Biochemist: What is the target, and where does the binder sit?

Structural biologist: It is a DUF317 domain-containing protein from Kitasatospora, possibly just one domain of it. The binder, a nanobody, sits against several strands and their neighbouring loops. All the structures and binding effects here are computed, not measured.

Biochemist: The target sequence is: MPQAKMDVFPEPAITEGVHVTVAITAPTVPGLTPGGPISNRQWLLGPGSPYAISSFLAEHNWSWVLDPHGRLHAASPDTTVYLGYCPDDHDTDTWTIAVTGTSCDRGWSATFDRDTPVELAIDFLAAMYARPNR

The starting nanobody, numbered sequentially rather than by an antibody scheme, is: QVQLVESGGGLVQPGGRLRLSCAASGFTSEPLITQWYRQSPGTERELVAAIWKYGDFTDYGDSVKGRFTISRDNAKTTVYLEMNSLKPEDTATYYCSASADYRRYWGRGTQVTVSS

Modelled complex:
């Protein structure tokens, strides 16, 4: 299991502030088609605590800094991916993920707004480590 | 059309200091990241330092932390590497790299030699 030491964020990682997610196992719900509606939307509509991202940063040894305005800047150890959380900016790009390109291949970026669940931001970043080779 | 030009390399004694410059031209937008790499013959390139456009967030390789400082001028056209407490193992060709306009560009390098 990877171990990384990180400075303490201004607010502790959420252990109680995450929306309670009800287990969504409804294998015998009559009348539902395969791939039916996303039920139990409580967590999907709750941003949670953005600083829960710190567990991901620690697990993968990302460097990071928290500036005086509460903005988080982080980068993967190989400096190929940037993650920013900027709560005092416009609500449409509160999260920024930017991927550097190579000489041959273009980079890209993605943003998420203020109300995006932190768990989905974490899952997005984690997928970069989990995807198979092309 | 995009150019990165390194300067400031040279021969210096152990414990000395140098400042490298990377002058950028031809970019249509601010680079996402500008980096210094170094390479000695027979080795792979090693990341030395990086500066991101977001908040001038910086990062350093473990072997240079506390001795080297990356910075950028107010016009954001030149990135510097201040190298202090230089050691013989810092001897290398130093390359500037920038990711801008979703592409990665490299300079031609500048030689730094630390020798008594």
């Amino acid at each position: 299991m990877p171990q990384a030491k990180m400075d303490v964020f201004p607010e502790p990682a959420i252990t109680e502030g995450v929306h309670v997610t009800v287990a969504i196992t409804a294998p015998t719900v009559p009348g539902l088609t395969p791939g039916g509606p996303i039920s139990n939307r409580q967590w999907l509509l709750g941003p949670g605590s953005p600083y829960a991202i710190s567990s991901f940063l620690a697990e993968h040894n990302w460097s990071w800094v928290l500036d005086p305005h509460g903005r988080l800047h982080a980068a993967s150890p190989d400096t190929t991916v940037y993650l920013g959380y900027c709560p005092d900016d416009h609500d449409t790009d509160t999260w920024t993920i930017a991927v550097t390109g190579t000489s041959c291949d273009r980079g890209w970026s993605a943003t998420f707004d203020r109300d995006t669940p932190v768990e989905l931001a974490i899952d997005f970043l984690a997928a970069m480590y989990a995807r198979p080779n092309r | 059309q995009v150019q990165l030009v390194e300067s400031g390399g040279g021969l210096v004694q152990p414990g000395g200091r140098l400042r490298l410059s990377c002058a950028a031209s031809g970019f249509t937008s601010e680079p996402l990241i500008t980096q210094w790499y170094r390479q000695s013959p027979g080795t792979e390139r090693e990341l030395v330092a990086a500066i991101w456009k977001y908040g001038d967030f910086t990062d350093y390789g473990d072997s240079v932390k506390g001795r080297f400082t990356i910075s950028r001028d107010n016009a954001k056209t030149t990135v510097y590497l201040e190298m202090n407490s230089l050691k013989p193992e810092d001897t290398a060709t130093y390359y500037c790299s920038a990711s801008a306009d979703y592409r990665r560009y490299w300079g031609r390098g500048t030689q730094v030699t630390v020798s008594s």

Take Tyr54→Phe in CDR2, where the tyrosine rests on the target's Tyr82 and Thr96. Would this mutant outcompete the starting design?

Structural biologist: Plausibly not; they look evenly matched in the prediction. Phenylalanine keeps both contacts, which suggests the hydroxyl adds little here.

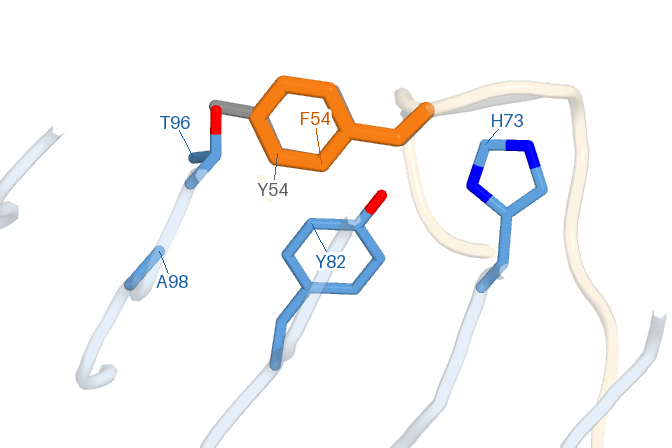
Tyr54→Phe beside target Tyr82 and Thr96, with the old side chain gray, the new one orange and target residues blue. The close-ups each come from a single predicted structure, whose polar contacts are dashed; the discussion ignores those that don't recur across predictions.

Biochemist: Leu32 in CDR1 lies against the target's Ala98 and Thr100. Judge Leu32→Ile: does binding drop?

Structural biologist: Yes, predicted binding drops sharply, and the model cannot place the nanobody reliably. Isoleucine is just as hydrophobic, so its branch next to the backbone may be what fits badly.

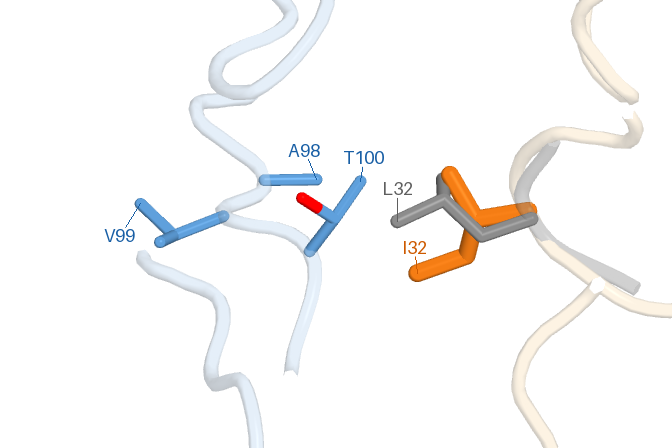
Leu32→Ile, laid onto the earlier design's pose, near target Ala98 and Thr100.

Biochemist: Trp52 in CDR2 touches the target's Ala75, Thr79, Val81, Tyr82 and Thr100. Is Trp52→Met an improvement?

Structural biologist: No, it is predicted to be a long step backward, with no trustworthy docking position. A thin, flexible methionine probably cannot replace a broad ring that bridges strands and loops.

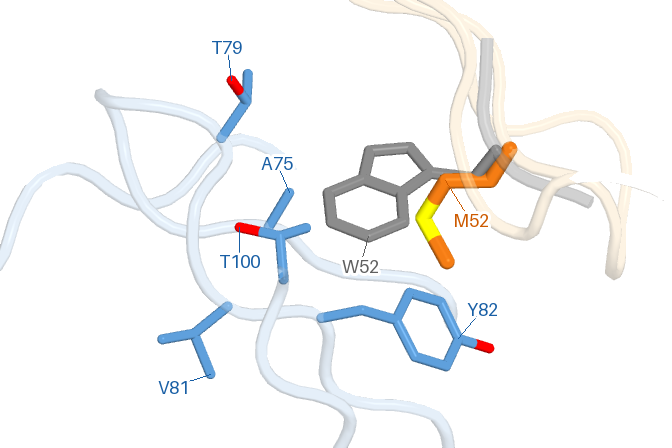
Trp52→Met, laid onto the earlier design's pose, among target Ala75, Thr79, Val81, Tyr82 and Thr100.

Biochemist: Is Leu32→Phe, at the contact with target Ala98 and Thr100, predicted to bind more strongly?

Structural biologist: No, it appears to bind far more weakly, and its placement is uncertain. The rigid ring may not fit the space that leucine occupies.

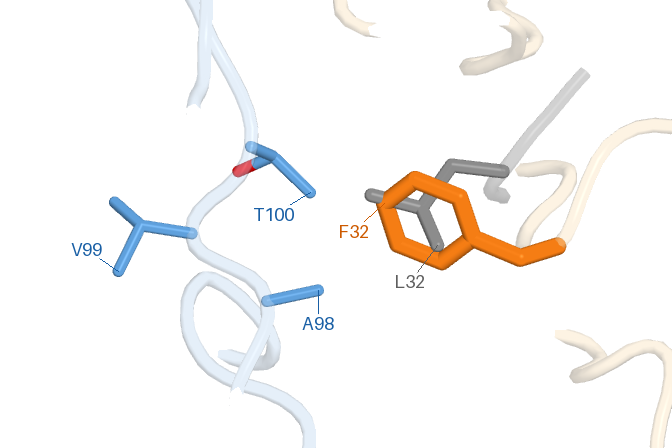
Leu32→Phe near target Ala98, Val99 and Thr100.

Biochemist: Ser99 in CDR3 only grazes the target's Thr100 and Gly101. Assume Ser99→Ile is introduced. Is binding predicted to drop?

Structural biologist: Yes, steeply, and no convincing complex emerges. Serine's faint contacts don't explain that. Isoleucine might crowd the nearby backbone, and it cannot hydrogen-bond through its side chain.

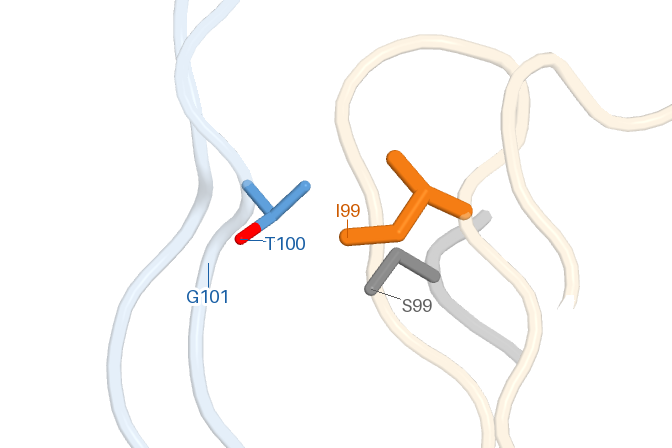
Ser99→Ile beside target Thr100 and Gly101.

Biochemist: Tyr102 in CDR3 lies along the target's Arg106, Gly107 and Trp108, with a backbone-to-backbone hydrogen bond to Gly107. How does Tyr102→Met compare?

Structural biologist: It probably matches the starting design in predicted binding. Methionine keeps the packing and the hydrogen bond, which needs no particular side chain, so the ring seems dispensable.

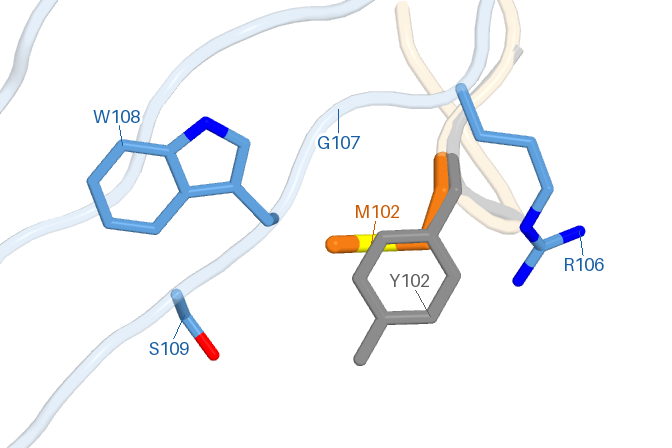
Tyr102→Met along target Arg106, Gly107 and Trp108.

Biochemist: Would Tyr54→Leu, at the contact with target Tyr82 and Thr96, outcompete the starting design?

Structural biologist: No, it is expected to lose badly, with no well-defined binding position. Since phenylalanine is tolerated, this spot probably needs a flat aromatic ring against the target's Tyr82, and hydrophobicity alone is not enough.

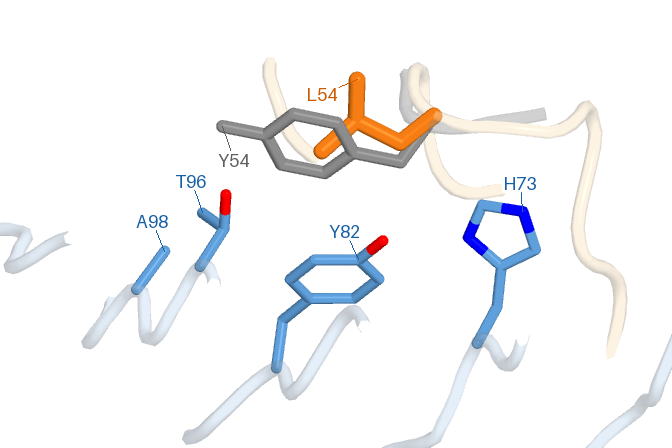
Tyr54→Leu near target His73, Tyr82 and Thr96.

Biochemist: Gln35, assigned to CDR1, hydrogen-bonds to the target's Thr79. With Gln35→Asn, does binding drop?

Structural biologist: Yes, it falls a long way in the prediction, and the docking becomes unreliable. Asparagine has the same amide on a chain one carbon shorter, so it may not reach the threonine.

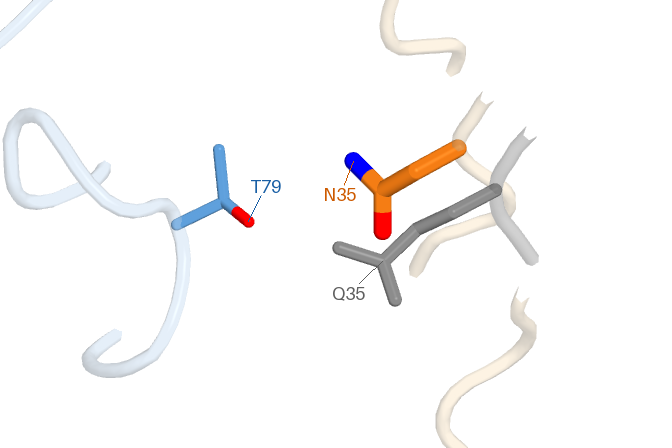
Gln35→Asn beside target Thr79.

Biochemist: Is Leu32→Asp, facing the same target Ala98 and Thr100 that leucine touches, an improvement?

Structural biologist: No, it is a predicted step backward, though smaller than with isoleucine or phenylalanine. Aspartate makes no consistent target contact, while the nanobody's Tyr54 picks up Ala98. Aspartate branches like leucine, which may limit the damage, but its charge is probably a poor match for this patch.

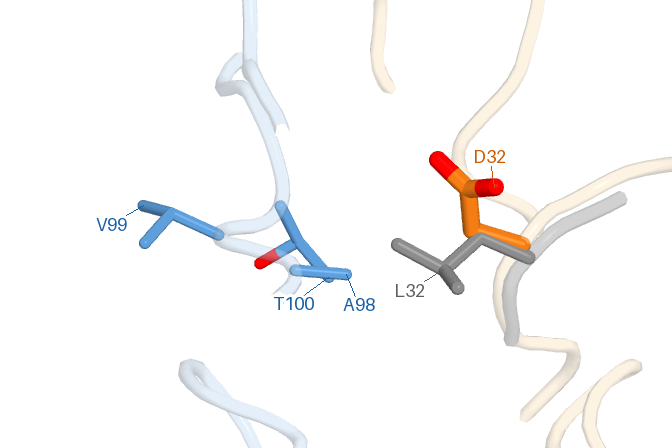
Leu32→Asp near target Ala98, Val99 and Thr100.

Biochemist: Arg103 in CDR3 brushes the target's Thr102, Ser103, Cys104 and Arg106. Is Arg103→Ala predicted to bind more strongly?

Structural biologist: No, it appears comparable. Alanine retains only a light touch on Thr102, so the long charged side chain seems to contribute little. The starting design remains the best design so far.

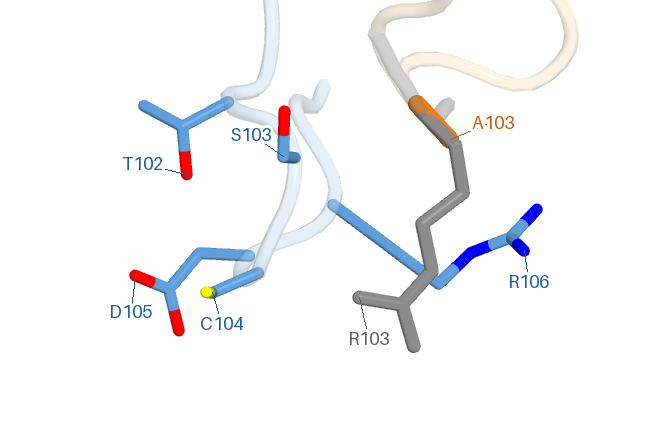
Arg103→Ala beside the target stretch from Thr102 to Arg106.

Biochemist: Phe57 in CDR2 covers the target's Ser63, Trp64, Val65, His73, Ala74, Ala75 and Tyr82. Assume Phe57→Leu is introduced. Is binding predicted to drop?

Structural biologist: No, it is predicted to rise, and this mutant becomes the best design so far. Leucine keeps those contacts except His73 and Tyr82. The nanobody's Tyr54 now reaches His73, and its Ile33 and Asp59 meet target Thr79, while its Leu32 loses Thr100 and Leu47 loses Thr79. The smaller hydrophobic side chain may let the nanobody settle more comfortably onto the strands.

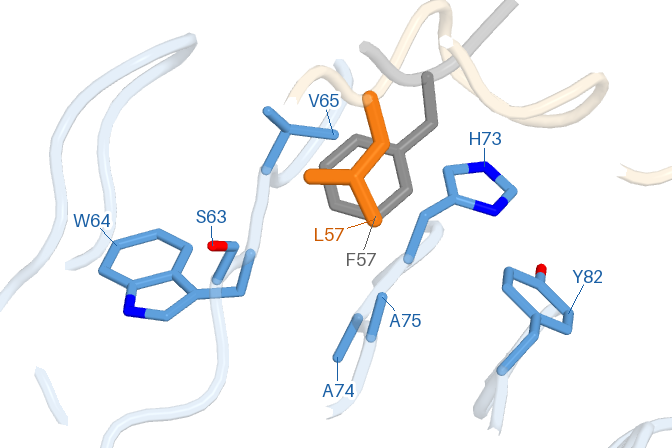
Phe57→Leu against target Ser63, Trp64, Val65, His73, Ala74, Ala75 and Tyr82.

Biochemist: With Leu57 in place, the nanobody's Ser99 rests on target Thr100. How does Ser99→Tyr compare with the best design so far?

Structural biologist: It probably outperforms it, according to the prediction, so Tyr99 is carried forward too. Tyrosine lies against the target's Thr100 and Gly101 and hydrogen-bonds to the backbone of Gly107. The nanobody's Leu47 and Ala50 gain contact with Thr79, while its Leu32 loses Ala98, and Tyr102 gives up Trp108 and its own bond to Gly107.

A flat ring with a polar tip seems to suit this glycine-containing stretch, where backbone is accessible. Isoleucine offers neither feature, though it was assessed with Phe57 still present.

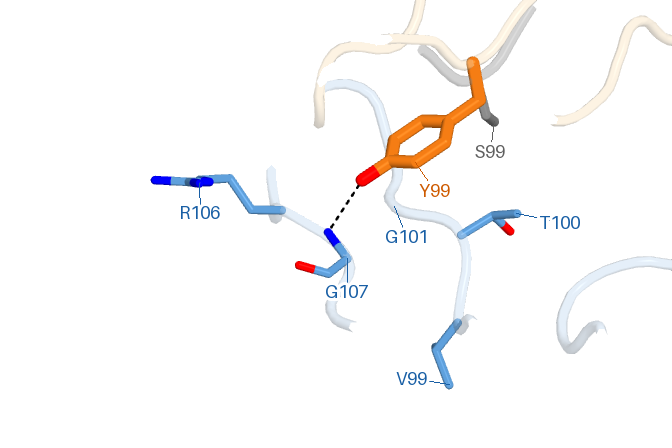
Ser99→Tyr beside target Thr100, Gly101 and Gly107.

Biochemist: The nanobody's Tyr54 now sits against target His73 and Tyr82. Would Tyr54→Phe outcompete the best design so far?

Structural biologist: Yes, plausibly it would: predicted binding improves, and Phe54 is kept. It touches the same two residues, so the contacts don't explain the gain. This change was neutral in the starting design; perhaps the shifted surroundings make a hydroxyl less welcome.

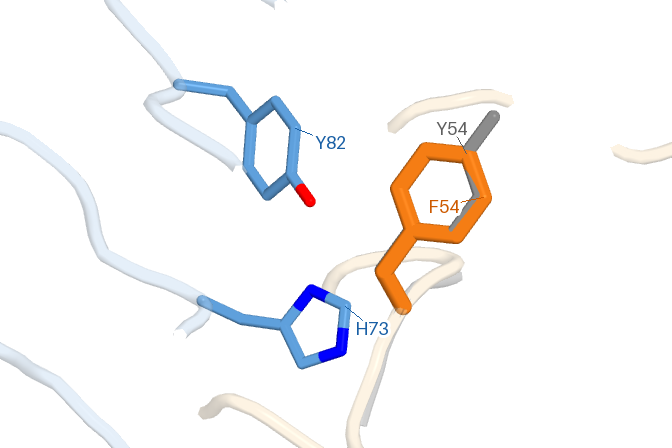
Tyr54→Phe against target His73 and Tyr82.

Biochemist: In this design, the nanobody's Leu32 only skims target Ala98 and Thr100. Judge Leu32→Phe here: does binding drop?

Structural biologist: Yes, the predicted drop is large, and again the model finds no dependable arrangement. Such light contacts cannot account for it. Leucine may help shape CDR1 or support neighbouring binder residues.

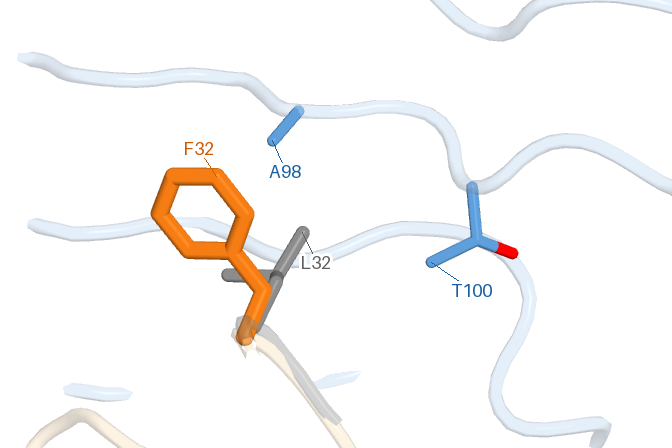
Leu32→Phe, laid onto the earlier design's pose, near target Ala98 and Thr100.

Biochemist: Is Leu32→Val, at that same light contact with target Ala98 and Thr100, an improvement?

Structural biologist: No, it is a major step backward in predicted binding, with the nanobody's position left in doubt. Valine, like isoleucine, branches next to the backbone. With larger, smaller and charged replacements all losing, leucine's particular shape seems to matter.

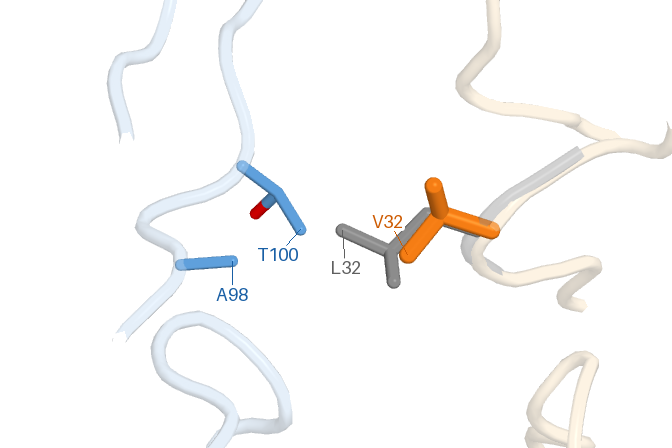
Leu32→Val, laid onto the earlier design's pose, near target Ala98 and Thr100.

Biochemist: Which design comes out best overall?

Structural biologist: The one carrying Phe57→Leu, Ser99→Tyr and Tyr54→Phe. It is predicted to bind far better than the start, with a confidently modelled interface. Its sequence is: QVQLVESGGGLVQPGGRLRLSCAASGFTSEPLITQWYRQSPGTERELVAAIWKFGDLTDYGDSVKGRFTISRDNAKTTVYLEMNSLKPEDTATYYCSAYADYRRYWGRGTQVTVSS

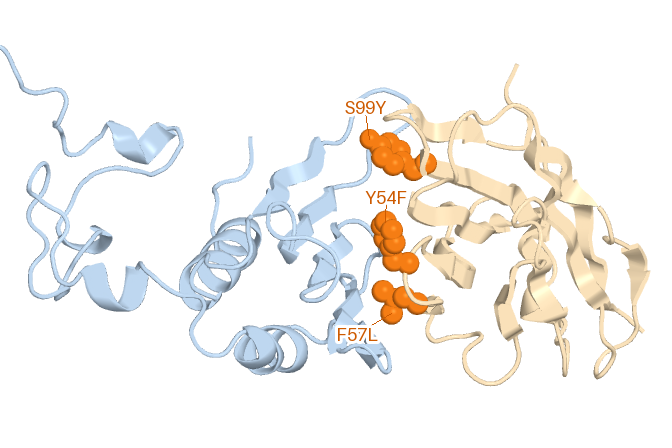
The whole final complex, with the target pale blue, the binder pale orange and the side chains that differ from the start as orange spheres.

Biochemist: So what does this target want from a binder?

Structural biologist: The predictions favor hydrophobic CDR2 side chains on the strands: the broad Trp52 across target Ala75, Thr79, Tyr82 and Thr100, an aromatic Phe54 against His73 and Tyr82, and a compact Leu57 over Ser63 to Val65 and His73 to Ala75. Target Thr79 is a hub, ringed by the binder's Ile33, Leu47, Ala50 and Asp59 and hydrogen-bonded by Gln35. Asp59 also bonds to target Ser63.

Along the target's loop, they favor Tyr99 reaching the backbone of Gly107. The binder's Arg104 bonds to the backbone of Gly101 and its Trp106 to Ser103, though neither was varied. Binder positions 102 and 103 look more forgiving, accepting methionine and alanine in the starting design.

The predictions argue against methionine at binder position 52, leucine at 54, the shorter asparagine at 35, isoleucine at 99, and every replacement tried for Leu32, however little it appears to touch the target.